A tyrosine stands out from one helix of the target, a toxin from Thalassotalea, on a largely helical surface that mixes hydrophobic and charged side chains. Facing it is an 80-residue minibinder, which reaches the site with its first two helices. Every structure and outcome here is computed, so what is said of binding is a model's prediction and has not been measured.

Target sequence: MANYILSNKADSDLAEIYEYGVLNFGKEQASNYLIGLHDKFELIIQNKFIGLSADEISLGLKRALHNSHVIFYQEQDANILIVRVLRSEMDFERHLY

Starting binder: EKEKKQAKRARKLYKLMAKEGVRTPGEIKYLLLLLNALLDYAEDPDADGFAIDAFKKAFKKKTGKDLDKFMKEVEKILNA

Here is the predicted structure of the unmutated complex.
Amino acid sequence: MANYILSNKADSDLAEIYEYGVLNFGKEQASNYLIGLHDKFELIIQNKFIGLSADEISLGLKRALHNSHVIFYQEQDANILIVRVLRSEMDFERHLY
Amino acid sequence: EKEKKQAKRARKLYKLMAKEGVRTPGEIKYLLLLLNALLDYAEDPDADGFAIDAFKKAFKKKTGKDLDKFMKEVEKILNA
Repeated sequence: MANYILSNKADSDLAEIYEYGVLNFGKEQASNYLIGLHDKFELIIQNKFIGLSADEISLGLKRALHNSHVIFYQEQDANILIVRVLRSEMDFERHLY
Repeated sequence: EKEKKQAKRARKLYKLMAKEGVRTPGEIKYLLLLLNALLDYAEDPDADGFAIDAFKKAFKKKTGKDLDKFMKEVEKILNA
């Protein structure tokens, strides 16, 4: 069964999302949001149709939307690499580099 | 101020979990429950130490993982 792996930057992205959620919505809502993100990563593994190409940003990159965030990922032989998880309003080119 | 401190603790605790490799889909729900308990404990140390111990035991039973090393690092974060 395929797994997902988070890049170091994606781990930091999730930590920032959790911090923001705890500060603004409380720890229970922040936890629920992160559970939802991990469920979405699992769905991406199970359903290759979810993601859209992001080749215009970087060849082989894909993206999927989850609420107010965009999940950028790459498909690998045995797994899916989560590259970044960024707010949908951000300048993606600036933050991907 | 108080909310910002809790949010920063939450960030540090979450990154600690990632560093320790406790991140499978089945484990994430248990770890977030632990995180919620730890944040409550930081606000009121007398409130719920029993729940933290019960959660550690249940997590070990479900996953086979021992959280004692993790908890030592947690204490550093909460006492900083």

Each design makes one substitution in the baseline, the best binder so far, and is compared with it.

The first design changes leucine 35 to phenylalanine in the binder's second helix, where the leucine rests against target Tyr18. In a word, the prediction is better. Phe35 keeps the same partner, and a broad aromatic ring probably fits against the tyrosine more fully. Elsewhere, binder Ala18, Pro25 and Leu32 reach target Asp11, Glu42 and Leu34, respectively, while Leu32 leaves Ser31. This design becomes the baseline.

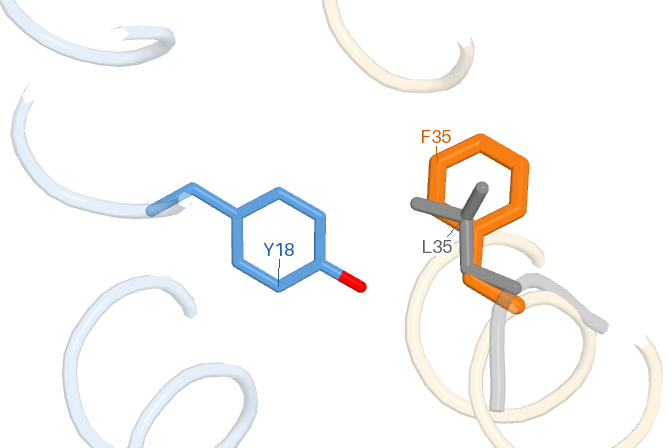
Leucine 35 to phenylalanine beside target Tyr18, with the old side chain gray, the new one orange and target residues blue. Only one of the repeated predictions is pictured each time, with dashes for its possible hydrogen bonds; the text counts only contacts that most of the models share.

Near the start of the first helix, the binder's Glu3 only grazes target Leu23. If we change glutamate 3 to serine, the binder is expected to hold the target about as strongly. Serine is just as peripheral. Binder Lys15 loses its hydrogen bond to target Ser12, and binder Pro25 its contact with target Tyr4, at no evident cost. The baseline stays.

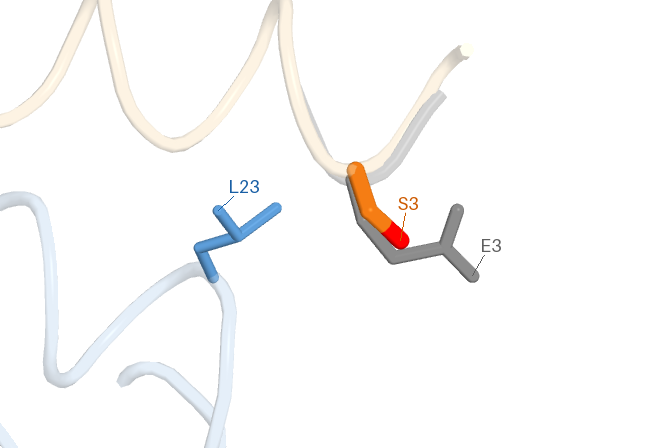
Glutamate 3 to serine, near target Leu23.

The next design reverses the charge at that same glancing contact, changing glutamate 3 to lysine. Predicted binding is preserved. Lysine also just brushes target Leu23, while binder Gln6 settles against target Val22. With negative, neutral and positive side chains faring alike, position 3 seems to contribute little, and the glutamate is kept.

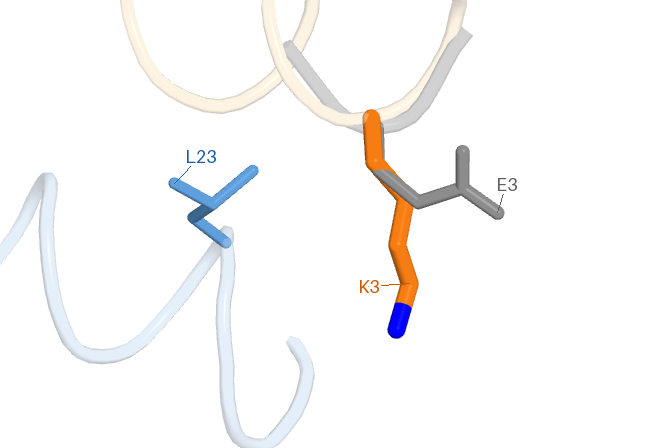
Glutamate 3 to lysine, near target Leu23.

Binder Tyr14, in the first helix, lies among target Leu14, Ala15, Tyr18 and Leu34 and hydrogen-bonds to His38. Changing tyrosine 14 to phenylalanine removes only its hydroxyl. I would sum up the prediction as far worse. The ring keeps its neighbors but the hydrogen bond is gone, and new contacts from binder Arg23 to target Tyr4 and Leu6 do not compensate. The likely lesson is that this spot needs a polar tip as well as a ring. Tyr14 stays.

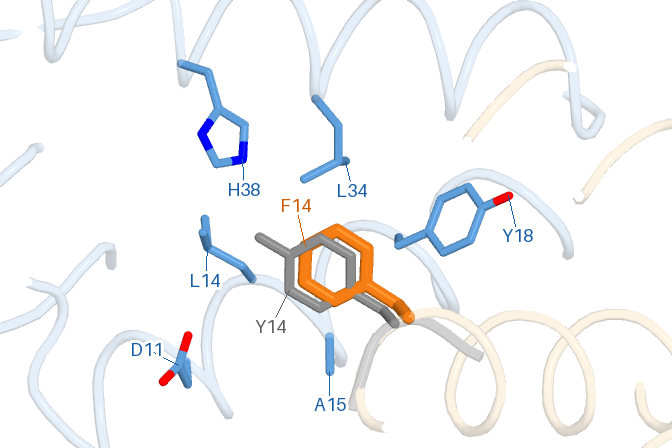
Tyrosine 14 to phenylalanine, among target Asp11, Leu14, Ala15, Tyr18, Leu34 and His38.

One turn earlier, binder Arg11 lies over target Ala15 and forms salt bridges with Glu16 and Glu19. If we change arginine 11 to lysine, predicted binding is about as strong. Lysine keeps Ala15 and the bridge to Glu19 but lets go of Glu16, and binder Lys15 loses its bond to target Ser12. A positive charge that reaches Glu19 may be enough here. The baseline is unchanged.

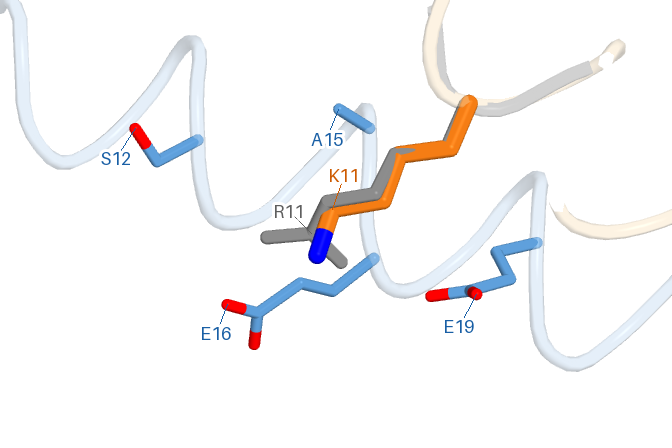
Arginine 11 to lysine, with target Ser12, Ala15, Glu16 and Glu19.

Late in the first helix, binder Ala18 touches target Asp11. We change alanine 18 to glutamate, and modelled binding holds level. The glutamate keeps the contact while bringing its negative charge close to the aspartate's. One might expect repulsion, but a flexible side chain at the rim may be screened by water. The substitution is not carried forward.

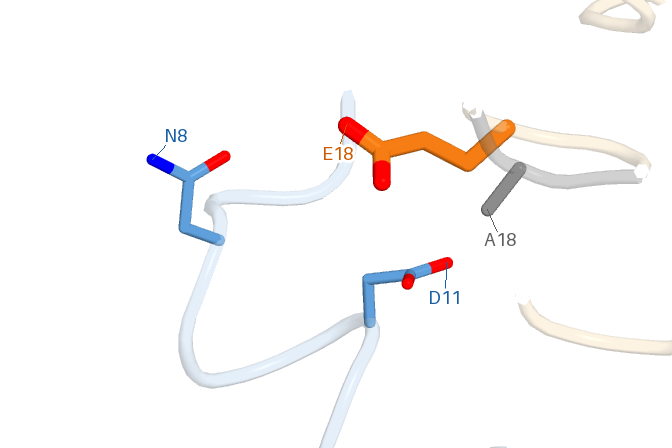
Alanine 18 to glutamate, near target Asn8 and Asp11.

The binder's Ala10, in the first helix, sits against target Tyr18 and Val22, and this design changes alanine 10 to methionine. The predicted verdict is far worse. Methionine touches the same residues, but binder Phe35 loses target Tyr18 and binder Ala18 loses target Asp11, while binder Arg23 gains a backbone hydrogen bond to target Tyr4. The longer side chain probably crowds a tight space and shifts the helices, so the alanine remains.

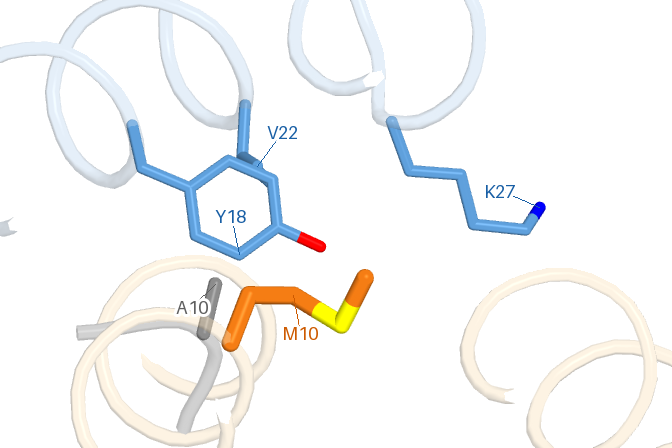
Alanine 10 to methionine, with target Tyr18, Val22 and Lys27.

In the second helix, binder Leu32 nestles against target Tyr18, Leu34 and Ile35. If we change leucine 32 to phenylalanine, the binder should, by the model, bind just as strongly. The ring keeps those partners and adds Ser31. However, binder Tyr14 loses target Leu34, Lys15 its bond to Ser12, and Lys29 its salt bridge to Asp39. Gains and losses may cancel, and the baseline stands.

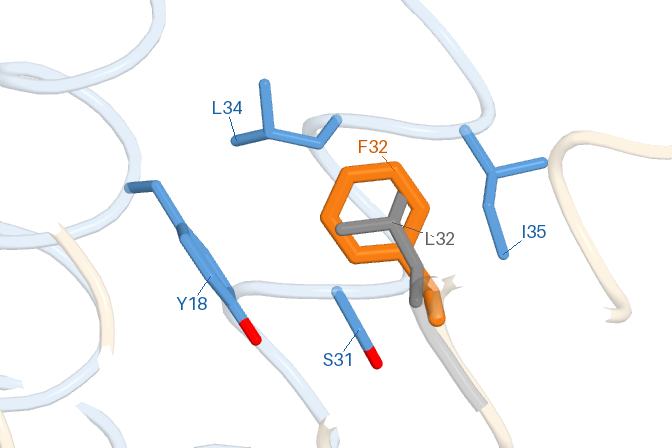
Leucine 32 to phenylalanine, among target Tyr18, Ser31, Leu34 and Ile35.

Farther along that helix, binder Leu39 leans on target Lys27. With leucine 39 to isoleucine, predicted binding is diminished. Isoleucine still touches Lys27, so the contacts do not explain the drop. Its branch lies nearer the backbone, which may suit the helix or the local fit less well. Leucine is retained.

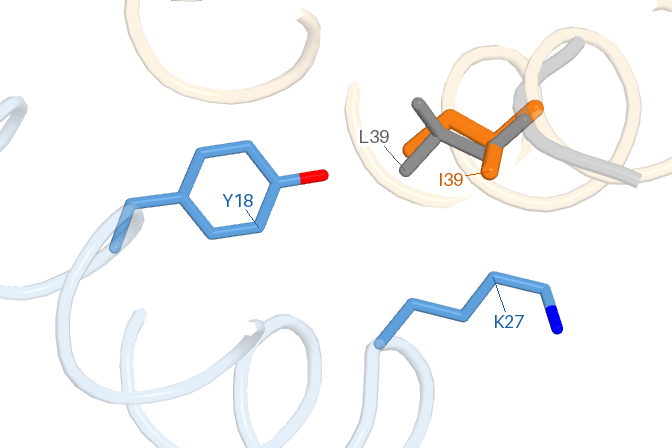
Leucine 39 to isoleucine, near target Tyr18 and Lys27.

We return to the binder residue that meets target Tyr18, Leu34 and Ile35, and change leucine 32 to tyrosine. In a word, the forecast is neutral. Tyr32 adds target Ser31 and His38 to those partners and hydrogen-bonds to the histidine. Binder Tyr14 gives up its own bond to His38, leaves Leu34 and bonds to target Asp11 instead. This looks like an exchange of partners with no net gain, and Leu32 stays.

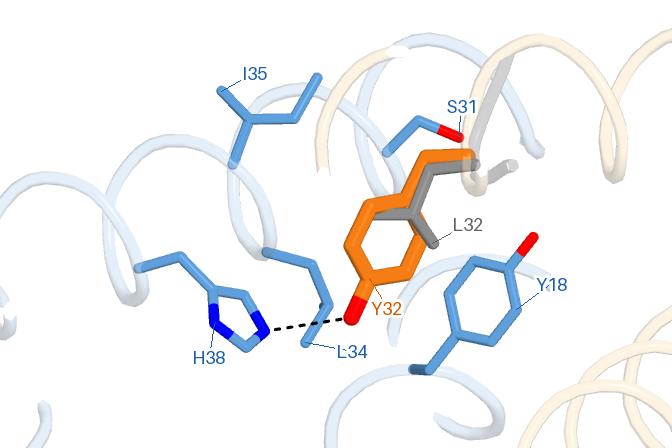
Leucine 32 to tyrosine, among target Tyr18, Ser31, Leu34, Ile35 and His38.

Binder Lys8, in the first helix, makes only fleeting contact with target Glu19. If we change lysine 8 to glutamate, the computed binding is about the same. The glutamate is equally marginal, although binder Arg11 loses its salt bridge to target Glu16. As with lysine at position 11, that bridge appears dispensable. We keep the baseline.

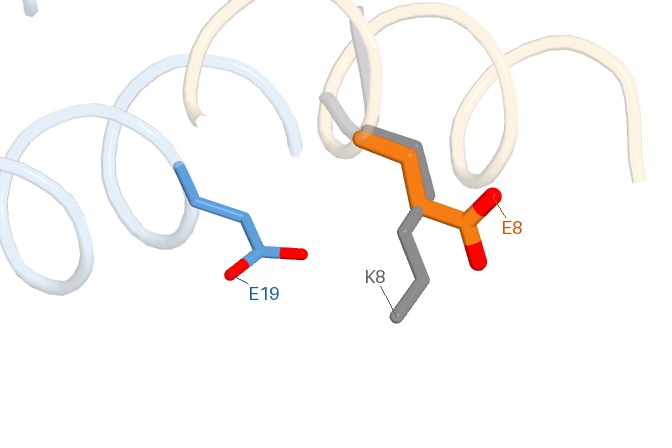
Lysine 8 to glutamate, near target Glu19.

Binder Ala51 lies in the third helix and has no lasting contact with the target. We change alanine 51 to valine, and the predicted binding is maintained. Valine does not engage the target either, so its extra bulk presumably has nothing to act on. It is not adopted.

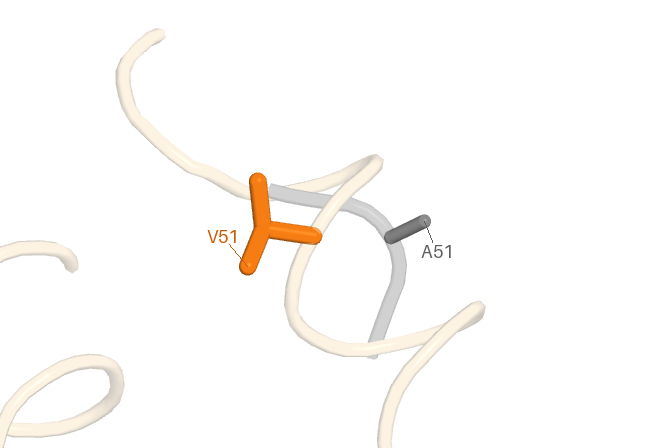
Alanine 51 to valine, with no target residue close enough to draw.

Back in the first helix, binder Lys15 hydrogen-bonds to target Ser12 and rests on Ala15. For lysine 15 to asparagine, my one-word summary of the prediction is neutral. The shorter asparagine loses the bond and only skims Ala15, while binder Lys4 gains target Leu23. Binder Tyr14 also loses its bond to target His38, a caution that this bond alone may not explain why its hydroxyl matters. The baseline keeps its lysine.

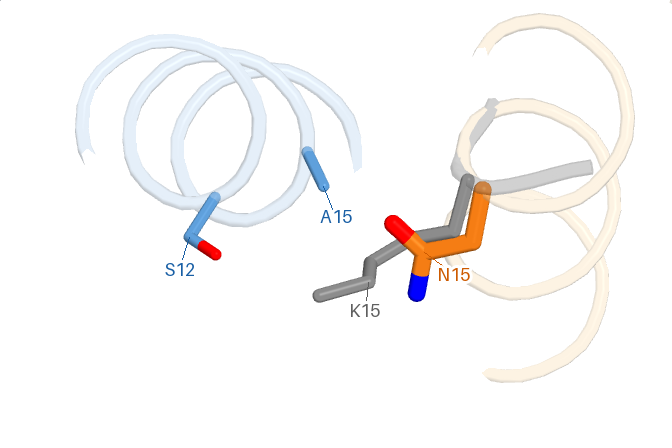
Lysine 15 to asparagine, beside target Ser12 and Ala15.

The binder's Gln6, early in the first helix, lightly brushes target Val22. If we change glutamine 6 to arginine, the binder is predicted to attach about as firmly. Arginine lies more fully against the valine, but a little extra contact at the rim seems to be worth little. Gln6 remains.

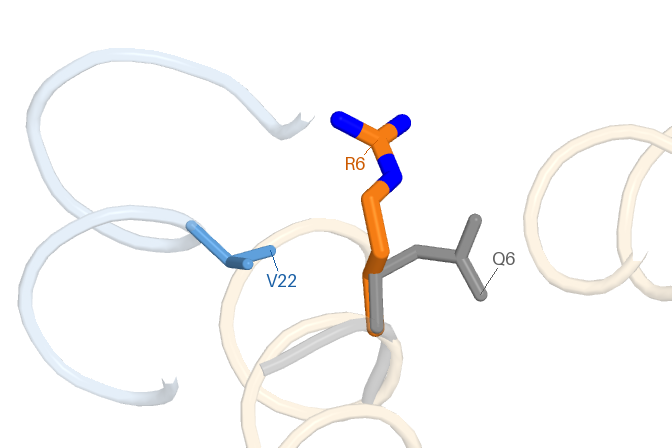
Glutamine 6 to arginine, beside target Val22.

The next design changes tyrosine 14 to aspartate, replacing the binder ring that sits among target Leu14, Ala15, Tyr18 and Leu34 and bonds to His38. Predicted binding is greatly diminished. The model finds no reliable placement for this binder, so its contacts cannot be read. A short, charged side chain would probably leave the hydrophobic space unfilled and be costly to bury. Together with the phenylalanine result, this suggests that both ring and hydroxyl count, and Tyr14 stays.

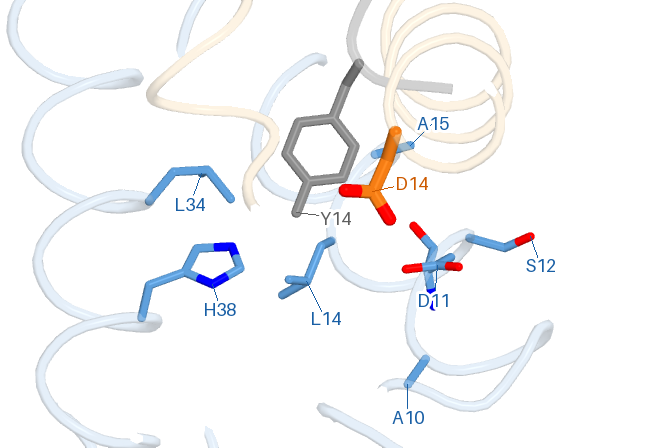
Tyrosine 14 to aspartate, laid onto the baseline's pose among target Ala10, Asp11, Ser12, Leu14, Ala15, Leu34 and His38.

Binder Ala18 touches only target Asp11, and now we change alanine 18 to tyrosine. Put in a word, the prediction is better. The new tyrosine lies against target Leu6, Asn8 and Asp11, and hydrogen-bonds to Asn8 and the backbone of Leu6. Binder Lys15 also gains a salt bridge to Asp11. A long ring with a polar tip apparently reaches surface that neither alanine nor glutamate uses. This design, carrying Phe35 and Tyr18, becomes the baseline.

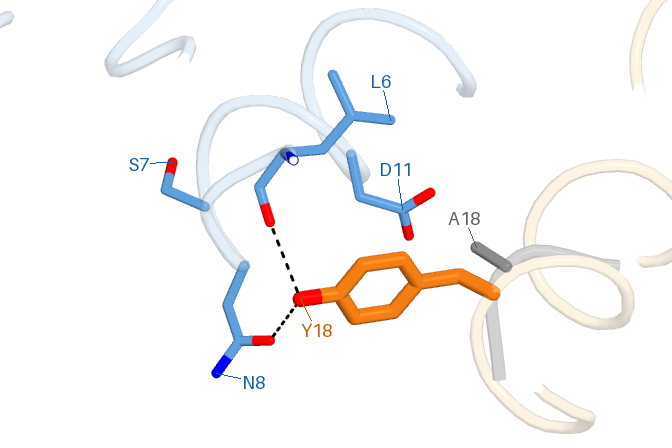
Alanine 18 to tyrosine, with target Leu6, Ser7, Asn8 and Asp11.

Early in the second helix, binder Ile28 presses against target His38. If we change isoleucine 28 to valine, the binder is expected to bind less strongly. Valine still meets the histidine, so the pattern of contacts offers no explanation. Being one carbon smaller, it may simply cover the ring less well. Ile28 is kept.

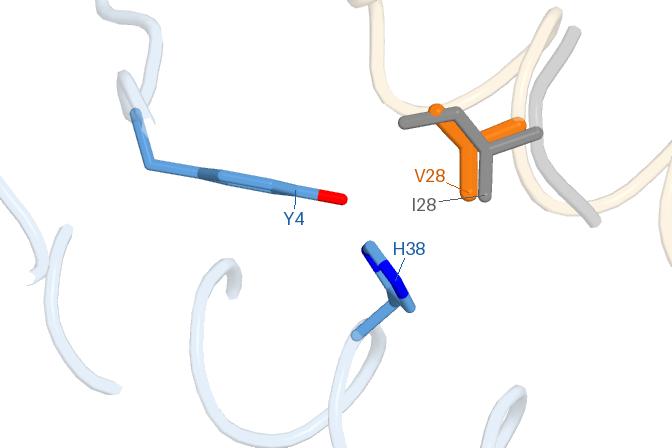
Isoleucine 28 to valine, near target Tyr4 and His38.

Binder Phe35 lies against target Tyr18, and changing phenylalanine 35 to leucine restores the starting residue. Modelled binding falls sharply. Leucine still touches the tyrosine, and binder Leu32 regains target Ser31. But the binder's own Tyr18 loses its bond to target Asn8, Pro25 leaves Tyr4, and Lys29 loses its bridge to Asp39. These distant losses suggest that the phenylalanine helps seat the whole binder, and it stays.

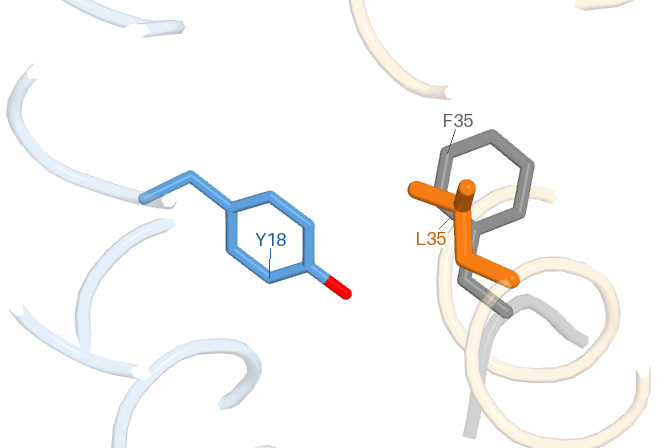
Phenylalanine 35 to leucine, beside target Tyr18.

Another substitution at this contact with target Tyr18 changes phenylalanine 35 to alanine. The prediction, in short, is far worse. Alanine hardly reaches the tyrosine. Binder Tyr18 again loses its bond to target Asn8 and Pro25 leaves Tyr4, while Lys29 loses its bridge to Glu42. New contacts from binder Arg23 to target Tyr4 and from Leu32 to Ser31 do not make up for this. Both smaller residues point to a need for a large ring here, and the baseline holds.

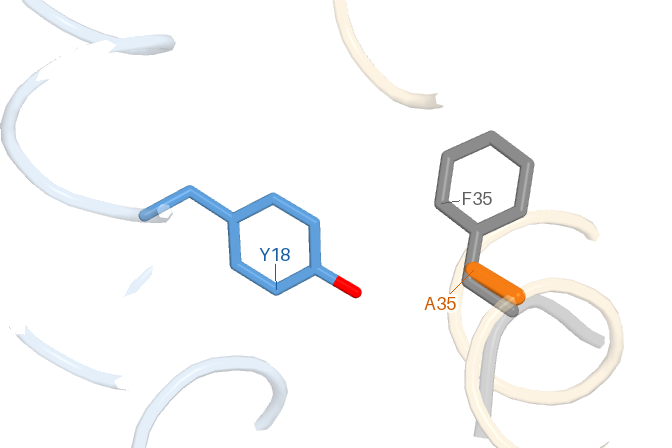
Phenylalanine 35 to alanine, beside target Tyr18.

The best design overall therefore carries two substitutions, leucine 35 to phenylalanine and alanine 18 to tyrosine. It is predicted to bind far better than the starting binder, and its interface is modelled with confidence.

Final binder: EKEKKQAKRARKLYKLMYKEGVRTPGEIKYLLLLFNALLDYAEDPDADGFAIDAFKKAFKKKTGKDLDKFMKEVEKILNA

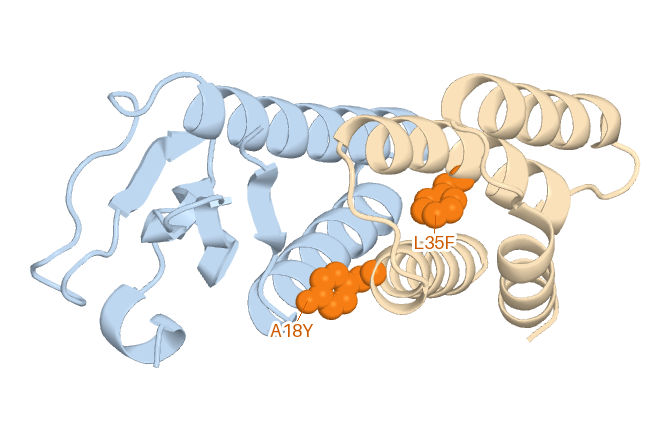
The final complex, with the target pale blue, the binder pale orange and the side chains that differ from the start as orange spheres.

The predictions favor a binder that closely surrounds the target's Tyr18, with a phenylalanine at binder position 35, a small alanine at 10 and a tyrosine at 14 whose hydroxyl points toward target His38. They also favor a tyrosine at binder position 18, extending the interface to target Leu6, Asn8 and Asp11. Isoleucine is preferred to valine at 28, against target His38, and leucine to isoleucine at 39, against target Lys27.

There is more freedom elsewhere. Binder position 32 accepts leucine or an aromatic ring, and position 11 takes arginine or lysine opposite target Glu19. The substitutions tried at 3, 6, 8, 15 and 51 make little predicted difference. What the predictions warn against is shrinking Phe35, crowding position 10, stripping the ring or hydroxyl from Tyr14, and assuming that a similar side chain at 28 or 39 will fit equally well.